A minibinder against a C-type lectin from Micrurus corallinus

The target was a C-type lectin from Micrurus corallinus.

Target sequence: YTCPIDWLSRNGLCYKLFDDTKTWPDAEIFCRKHKPGCHLTSIHSEAESADLAEYIYDYLKSEKNVWIGLNDPQKERIWEWTDRSSTNYTSWNEGEPNNSWNKEYCVHLLASQGYLKWNDTPCESLFAFICRCQF

Starting binder sequence: QSAAREAELGELYERSDALFDELIASESDPEIRGRLARLQENFRADQGSSAEVFAGFAAMAEFLAEKQEGTPNGRRIRALADLLREIRDVLQ

Modelled complex:
């Protein structure tokens, strides 16, 4: 299957950057509505991280942080991908995660770190986002 | 002050672009060469952007320098990251 135009095709998966900003929960809902098997993206290697960073620079119209599919739904610093994939790979920015106890935090790519590093922030922030879909 | 800042940025952009050209011409690893070329394209497209954008470009360059650690290009890619950080600092 060929990914739609302007989607990143990688290892049989399709990624799409959306420049319109949303809260993390709204972004995840948006991705899921695309079709079954779509979520905010997970990231599992340095190579995947670099490919996504390049894709963000190619398509993002203005500087913004970018949501990914990692959150702490139980508010206990137990990070989970929405697609339920493994959390073995991490790329936390130095000093992260630093979330407050008992607040829901969500994870975004840092524009200031070339979209290579992760930061946790309150899930109500408005950021661009990447969906990843199995077609 | 504004003219001096503009002249300093212009010189840094020229030096950075020249170093990009040299690195891309000399890099034997096709993956690293491709990533340098993509970074140069975005660098050229974003001249006049914010300090945070150039912090990001420098972080990408640093990542590539780490991949080439121990090679002659590794130190030169790190020099590129330094130039991109100089641009960041002037833009702040």
């Amino acid at each position: 299957y060929t990914c739609p135009i302007d989607w990143l095709s990688r290892n049989g998966l399709c990624y799409k950057l959306f420049d319109d900003t949303k809260t993390w929960p709204d972004a995840e809902i948006f991705c899921r509505k695309h079709k079954p098997g779509c979520h905010l993206t997970s990231i599992h290697s340095e190579a995947e991280s670099a490919d996504l960073a390049e894709y963000i620079y190619d398509y993002l119209k203005s500087e913004k942080n970018v949501w990914i599919g990692l959150n702490d739904p139980q508010k206990e610093r137990i990070w989970e991908w929405t697609d339920r994939s493994s959390t073995n790979y991490t790329s936390w920015n130095e000093g992260e995660p630093n979330n407050s106890w008992n607040k829901e935090y969500c994870v975004h790519l840092l524009a200031s770190q070339g979209y290579l590093k992760w930061n946790d922030t309150p899930c109500e922030s408005l950021f661009a986002f990447i969906c990843r879909c199995q077609f | 002050q504004s003219a001096a800042r503009e002249a300093e940025l212009g010189e840094l952009y020229e030096r950075s672009d020249a170093l990009f050209d040299e690195l891309i011409a000399s890099e034997s690893d096709p993956e690293i060469r491709g990533r340098l070329a993509r970074l140069q394209e975005n660098f050229r497209a974003d001249q006049g952007s914010s300090a945070e954008v150039f912090a990001g470009f420098a972080a990408m360059a640093e990542f590539l320098a780490e991949k080439q650690e121990g090679t002659p290009n590794g130190r030169r890619i790190r020099a590129l990251a330094d130039l991109l950080r100089e641009i960041r600092d002037v833009l702040q």

All structures and binding effects described here were predicted by computation, and none was measured at the bench.

1. The binder mutation p.Met60Trp, in helix 3, was predicted to be harmless but no real help. Met60 had rested against target Ala53, Gly114 and Leu116, whereas the larger tryptophan kept Leu116 and reached target Ala50 and Glu54. Elsewhere, the backbone of binder Gly56 gained a hydrogen bond to target Tyr57, and binder Arg38 lost its salt bridge to target Glu54. These changes may have offset one another. The starting design was retained.

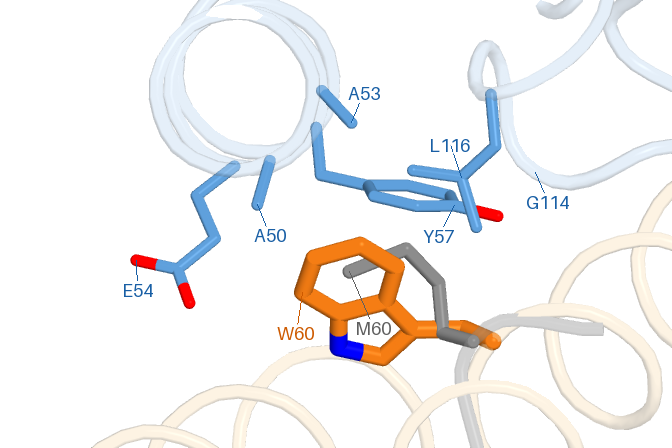
Close-up of p.Met60Trp, with the old side chain in gray, the new one in orange and target residues, including Ala50, Ala53, Glu54 and Leu116, in blue. Dashes in these pictures mark polar contacts in a single prediction; the discussion ignores those that don't recur across predictions.

2. With p.Ala59Pro, also in helix 3, predicted affinity decreased sharply. Ala59 had sat against target Gln113, and the variant could not be placed reliably on the target. Proline lacks the amide hydrogen that a helix uses for backbone bonding, so it plausibly distorted a stretch lying close to the lectin. Alanine stayed.

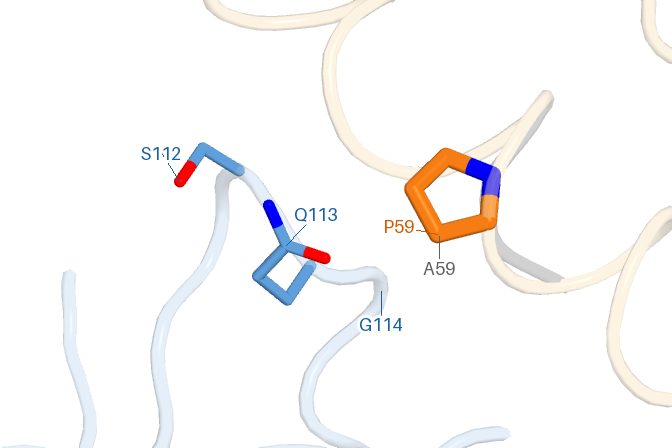
The p.Ala59Pro variant overlaid on the earlier design's pose, beside target Ser112, Gln113 and Gly114.

3. In helix 2, p.Arg38Ala was computed to be unfavorable. Arg38 had lain against target Glu54 and formed salt bridges with both Glu54 and Asp58. No trustworthy complex emerged for the variant, but a methyl group cannot pair with either carboxylate, which suggested that this acidic patch needed a positive partner. The mutation was dropped.

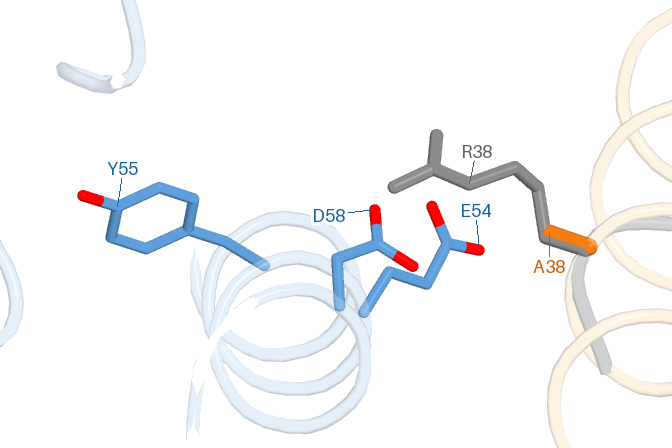
The p.Arg38Ala variant on the earlier design's pose, with target Glu54, Tyr55 and Asp58.

4. The variant carrying p.Ala59Gln in helix 3 was, by the model, much less likely to bind than the starting design. Its position on the target was uncertain, leaving no new contacts to compare with alanine's packing against target Gln113. Glutamine normally suits a helix, so its failure alongside proline suggested a snug site with room for only a small, helix-compatible residue. Ala59 was again kept.

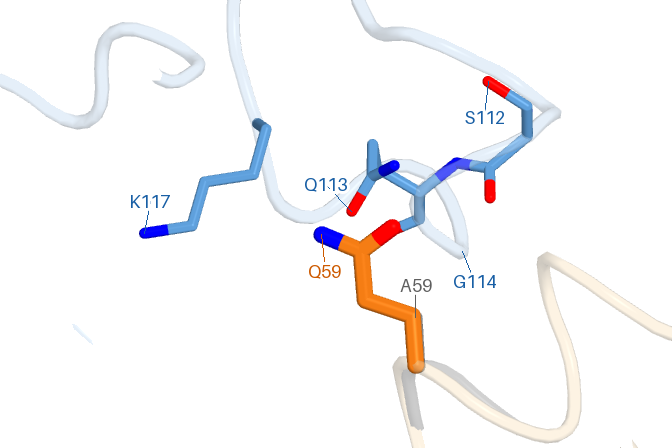
The p.Ala59Gln variant superposed on the earlier design's pose, near target Ser112, Gln113, Gly114 and Lys117.

5. Predicted affinity increased greatly with p.Asp46Leu, in helix 2. Aspartate had made no lasting contact with the target, and leucine only grazed target Tyr57, while binder Met60 lost its packing against target Ala53 and Gly114. These contacts did not explain so large a gain. Removing a negative charge near an acidic target surface may have contributed, as may leucine's strong preference for helices. This variant became the best design so far.

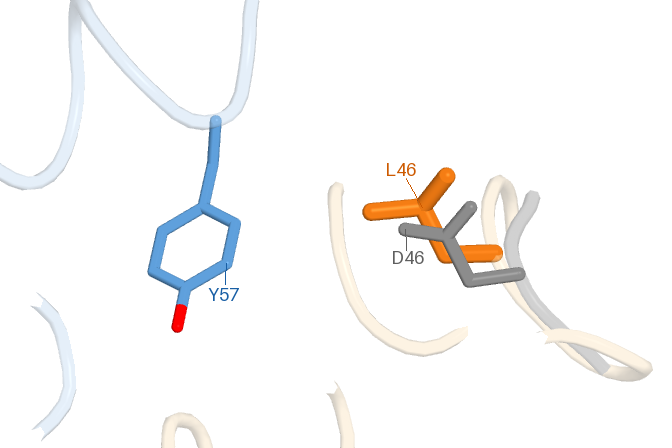
The binder mutation p.Asp46Leu beside target Tyr57.

6. Made on the Leu46 design, p.Lys67Tyr in helix 3 was predicted to be harmful. Lysine had formed a salt bridge with target Glu46, and tyrosine offered a hydrogen bond to the same residue. The neutral side chain thus kept a polar link but gave up the attraction between opposite charges, which probably accounted for the loss. Lys67 remained.

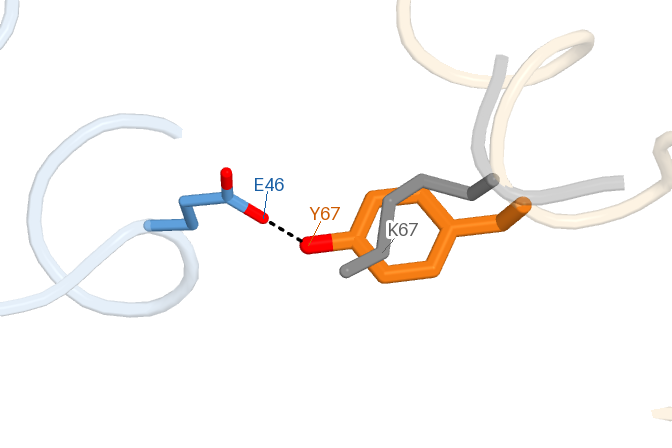
Close-up of p.Lys67Tyr with target Glu46.

7. The helix 3 mutation p.Glu52Asp was computed to be unfavorable. Glu52 had packed against target Ala111 and Ser112 while holding its negative charge near that of target Glu63. Aspartate made only glancing contact with Ala111 and Ser112. It apparently weakened useful packing while leaving an acid at this position, and it was not carried forward.

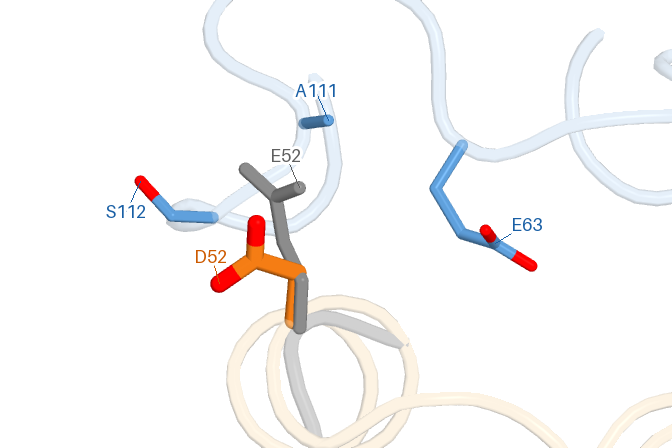
The binder mutation p.Glu52Asp among target Glu63, Ala111 and Ser112.

8. By the model, p.Val53Ser in helix 3 made the design far less likely to bind. In the best design so far, Val53 only brushed target Tyr57 and Glu63, and the serine variant had no dependable binding geometry. Such light contacts did not account for the size of the drop. Valine's nonpolar bulk may have supported the local structure in a way that small, polar serine could not. Valine was retained.

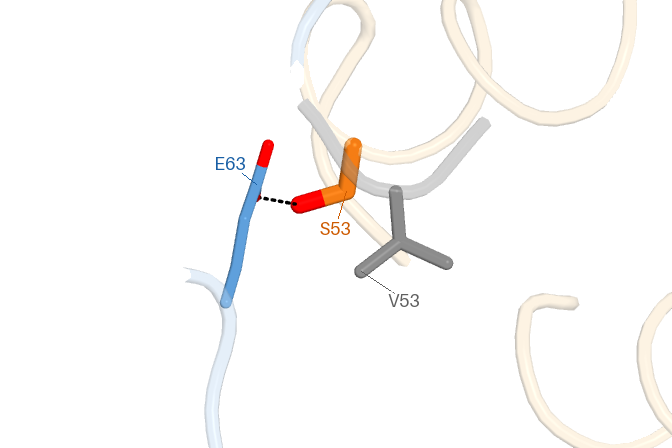
Close-up of p.Val53Ser with target Glu63.

9. Predicted affinity decreased with p.Lys67Asn, in helix 3. The short, neutral asparagine scarcely reached target Glu46, with which lysine had made a salt bridge. Together with the tyrosine result, this pointed to a need for a positive charge on a long side chain, and Lys67 was left in place.

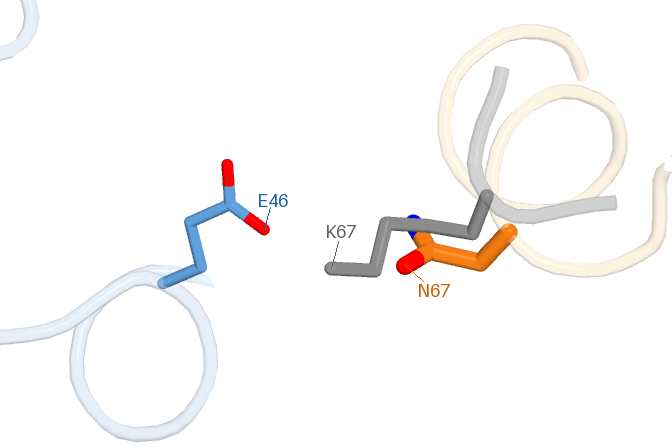
The binder mutation p.Lys67Asn next to target Glu46.

10. The mutation p.Phe63Arg, one turn back along helix 3, was predicted to be very harmful. The phenyl ring had leaned on target Glu46 and Leu116, and the model could not settle on a complex for the variant. Although arginine might in principle pair with the glutamate, its charged tip was probably a poor substitute for a flat, nonpolar ring against leucine. Phe63 was kept.

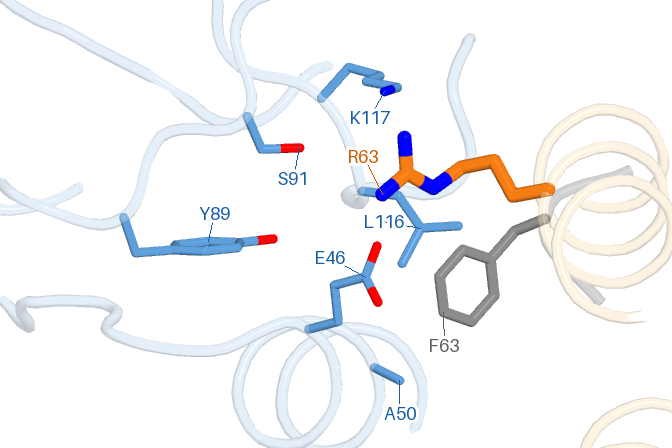
The p.Phe63Arg variant overlaid on the earlier design's pose, with target residues including Glu46, Ala50, Leu116 and Lys117.

11. In helix 2, p.Arg38Lys was computed to be favorable. In the Leu46 design, Arg38 had both packed against target Glu54 and formed a salt bridge with it. Lysine preserved the packing but made its salt bridge with target Asp58. Because binder Arg35 also paired with target Glu54, the shift may have spread the positive charges more effectively over the acidic patch. The variant, carrying Lys38 and Leu46, became the best design so far.

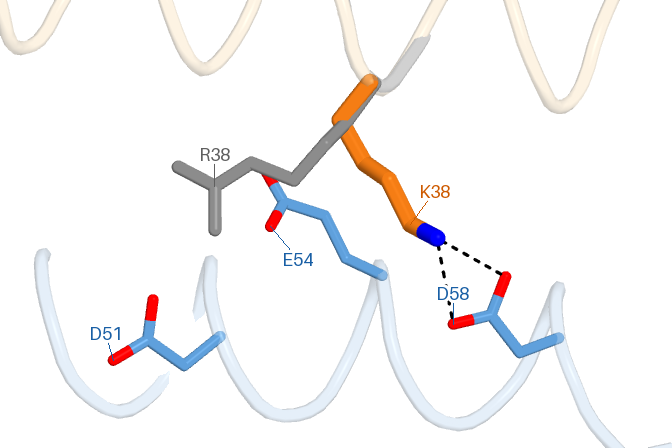
Close-up of p.Arg38Lys with target Asp51, Glu54 and Asp58.

12. When p.Arg35Pro was introduced into helix 2 of that design, predicted affinity decreased steeply. Arg35 had lain against target Ala50 and formed salt bridges with target Asp51 and Glu54. The variant gave no reliable bound structure. Proline could supply neither salt bridge and may also have bent the helix, but this variant could not separate the two effects. It was set aside.

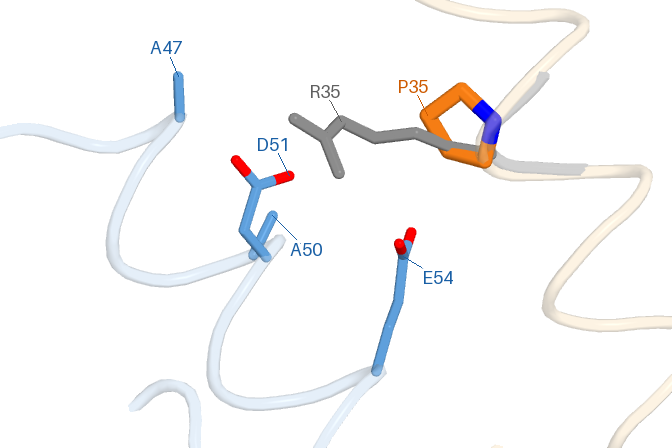
The p.Arg35Pro variant on the earlier design's pose, facing target Ala47, Ala50, Asp51 and Glu54.

13. In the loop between binder helices 2 and 3, p.Ser50Asn was computed to be strongly unfavorable. Serine had made a hydrogen bond to target Glu63, which asparagine hardly contacted. Asparagine can also donate hydrogen bonds, so the likely problem was geometry, with the compact hydroxyl fitting where the longer amide did not. Ser50 stayed.

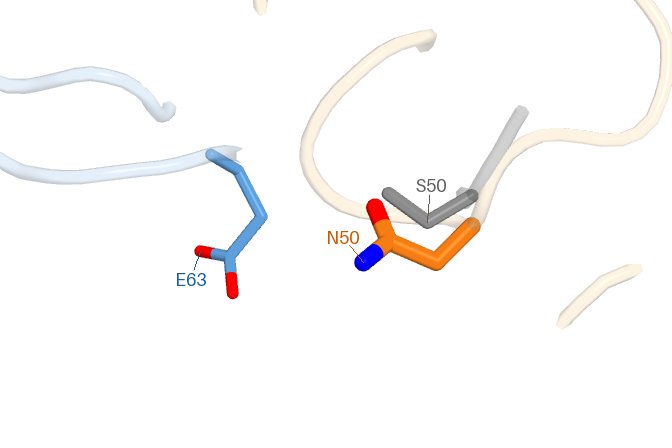
The binder mutation p.Ser50Asn beside target Glu63.

14. The helix 2 mutation p.Arg35Tyr left the design much less likely to bind, by the model. With the variant's placement in doubt, nothing could be seen to replace arginine's contact with target Ala50 or its salt bridges to target Asp51 and Glu54. Tyrosine fits a helix far more easily than proline, so the lost charge pairing was the simplest explanation common to both results. Arg35 was retained.

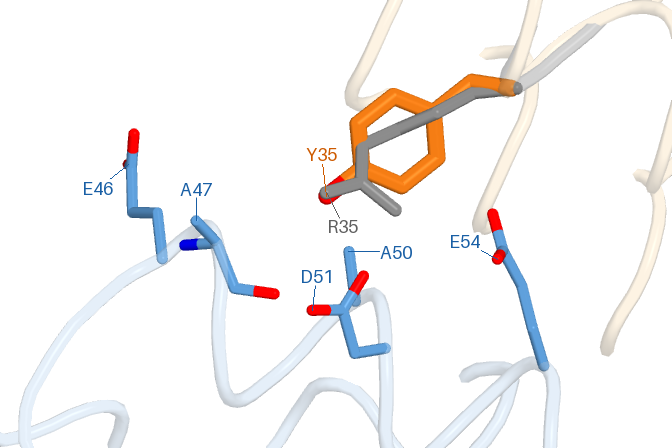
The p.Arg35Tyr variant superposed on the earlier design's pose, with target residues including Ala50, Asp51 and Glu54.

15. Further along helix 2, p.Leu46Ile was predicted to be very harmful. Leucine had touched target Tyr57 only lightly, and the isoleucine variant yielded no credible complex, so the contacts offered little explanation. The two residues are alike in size and hydrophobicity, but isoleucine branches next to the backbone and is less comfortable in a helix. Leucine's advantage therefore seemed to depend on shape or helix preference, beyond simply being nonpolar. Leu46 remained.

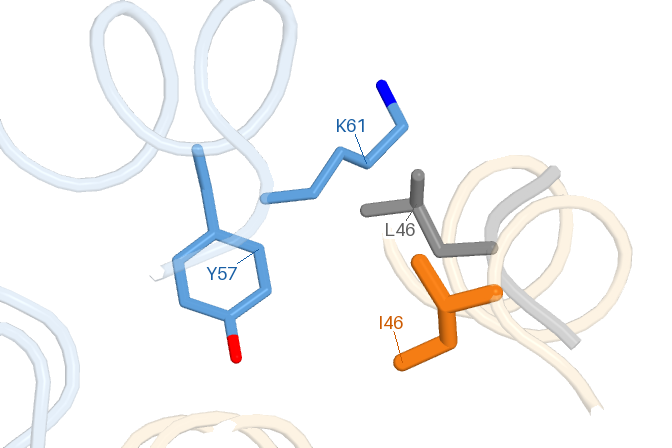
The p.Leu46Ile variant overlaid on the earlier design's pose, near target Tyr57 and Lys61.

16. With p.Glu52Ile, in helix 3, predicted affinity increased substantially. Glutamate had packed against target Ala111 and Ser112 at the price of a like charge near target Glu63. Isoleucine kept both contacts and also rested against Glu63, while binder Ala55 gained packing against target Ser112. Read beside the aspartate result, the gain most likely came from removing the repulsion while still filling the site. The mutation was carried forward.

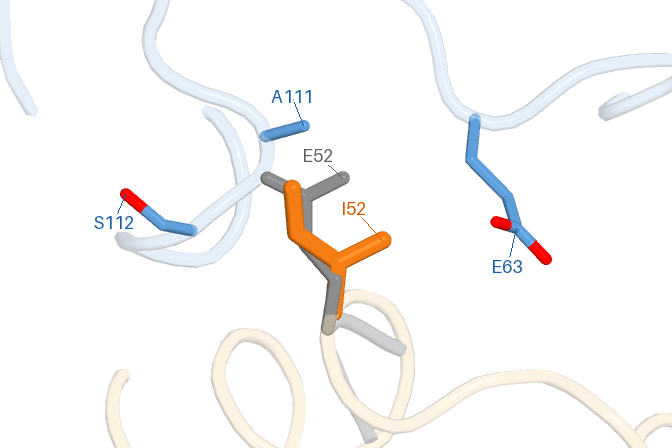
Close-up of p.Glu52Ile with target Glu63, Ala111 and Ser112.

The best design overall combined p.Arg38Lys, p.Asp46Leu and p.Glu52Ile. Its interface was modelled with confidence, and it was predicted to be far more likely to bind than the starting design.

Final binder sequence: QSAAREAELGELYERSDALFDELIASESDPEIRGRLAKLQENFRALQGSSAIVFAGFAAMAEFLAEKQEGTPNGRRIRALADLLREIRDVLQ

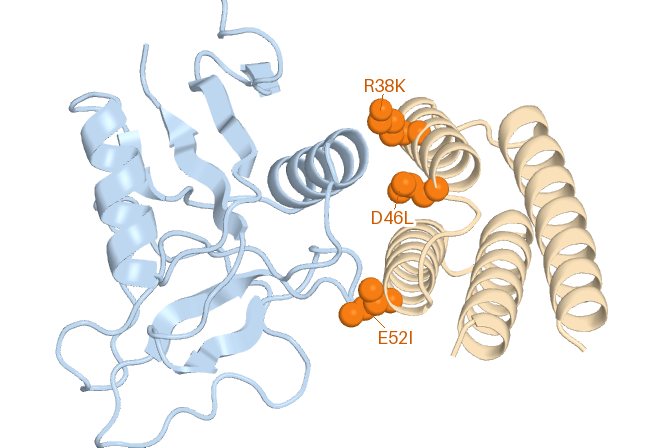
The whole final complex, with the target in pale blue, the binder in pale orange and the side chains that differ from the start as orange spheres.

The predictions favored a binder that met the acids of the target's helix with long, positive side chains. Binder Arg35 paired with target Asp51 and Glu54, binder Lys38 with target Asp58, and binder Lys67 with target Glu46. Every neutral replacement tried at these positions was computed to be unfavorable, and lysine was preferred to arginine at 38. Around target Glu63, the model favored a small hydrogen-bonding serine at binder position 50 and nonpolar residues at 52 and 53, with Ile52 also covering target Ala111 and Ser112.

The rest of the modelled interface relied on packing. Binder Asn42, Phe57 and Met60 lay against target Tyr57, binder Met60 and Phe63 against target Leu116, and the small binder residues Ala55 and Ala59 against target Ser112 and Gln113, respectively. Position 60 tolerated tryptophan without benefit, whereas binder position 46 favored leucine over both aspartate and isoleucine. The predictions argued against an acid at 52, asparagine at 50, serine at 53, glutamine at 59, arginine in place of the ring at 63, and proline at either helical position where it was tried.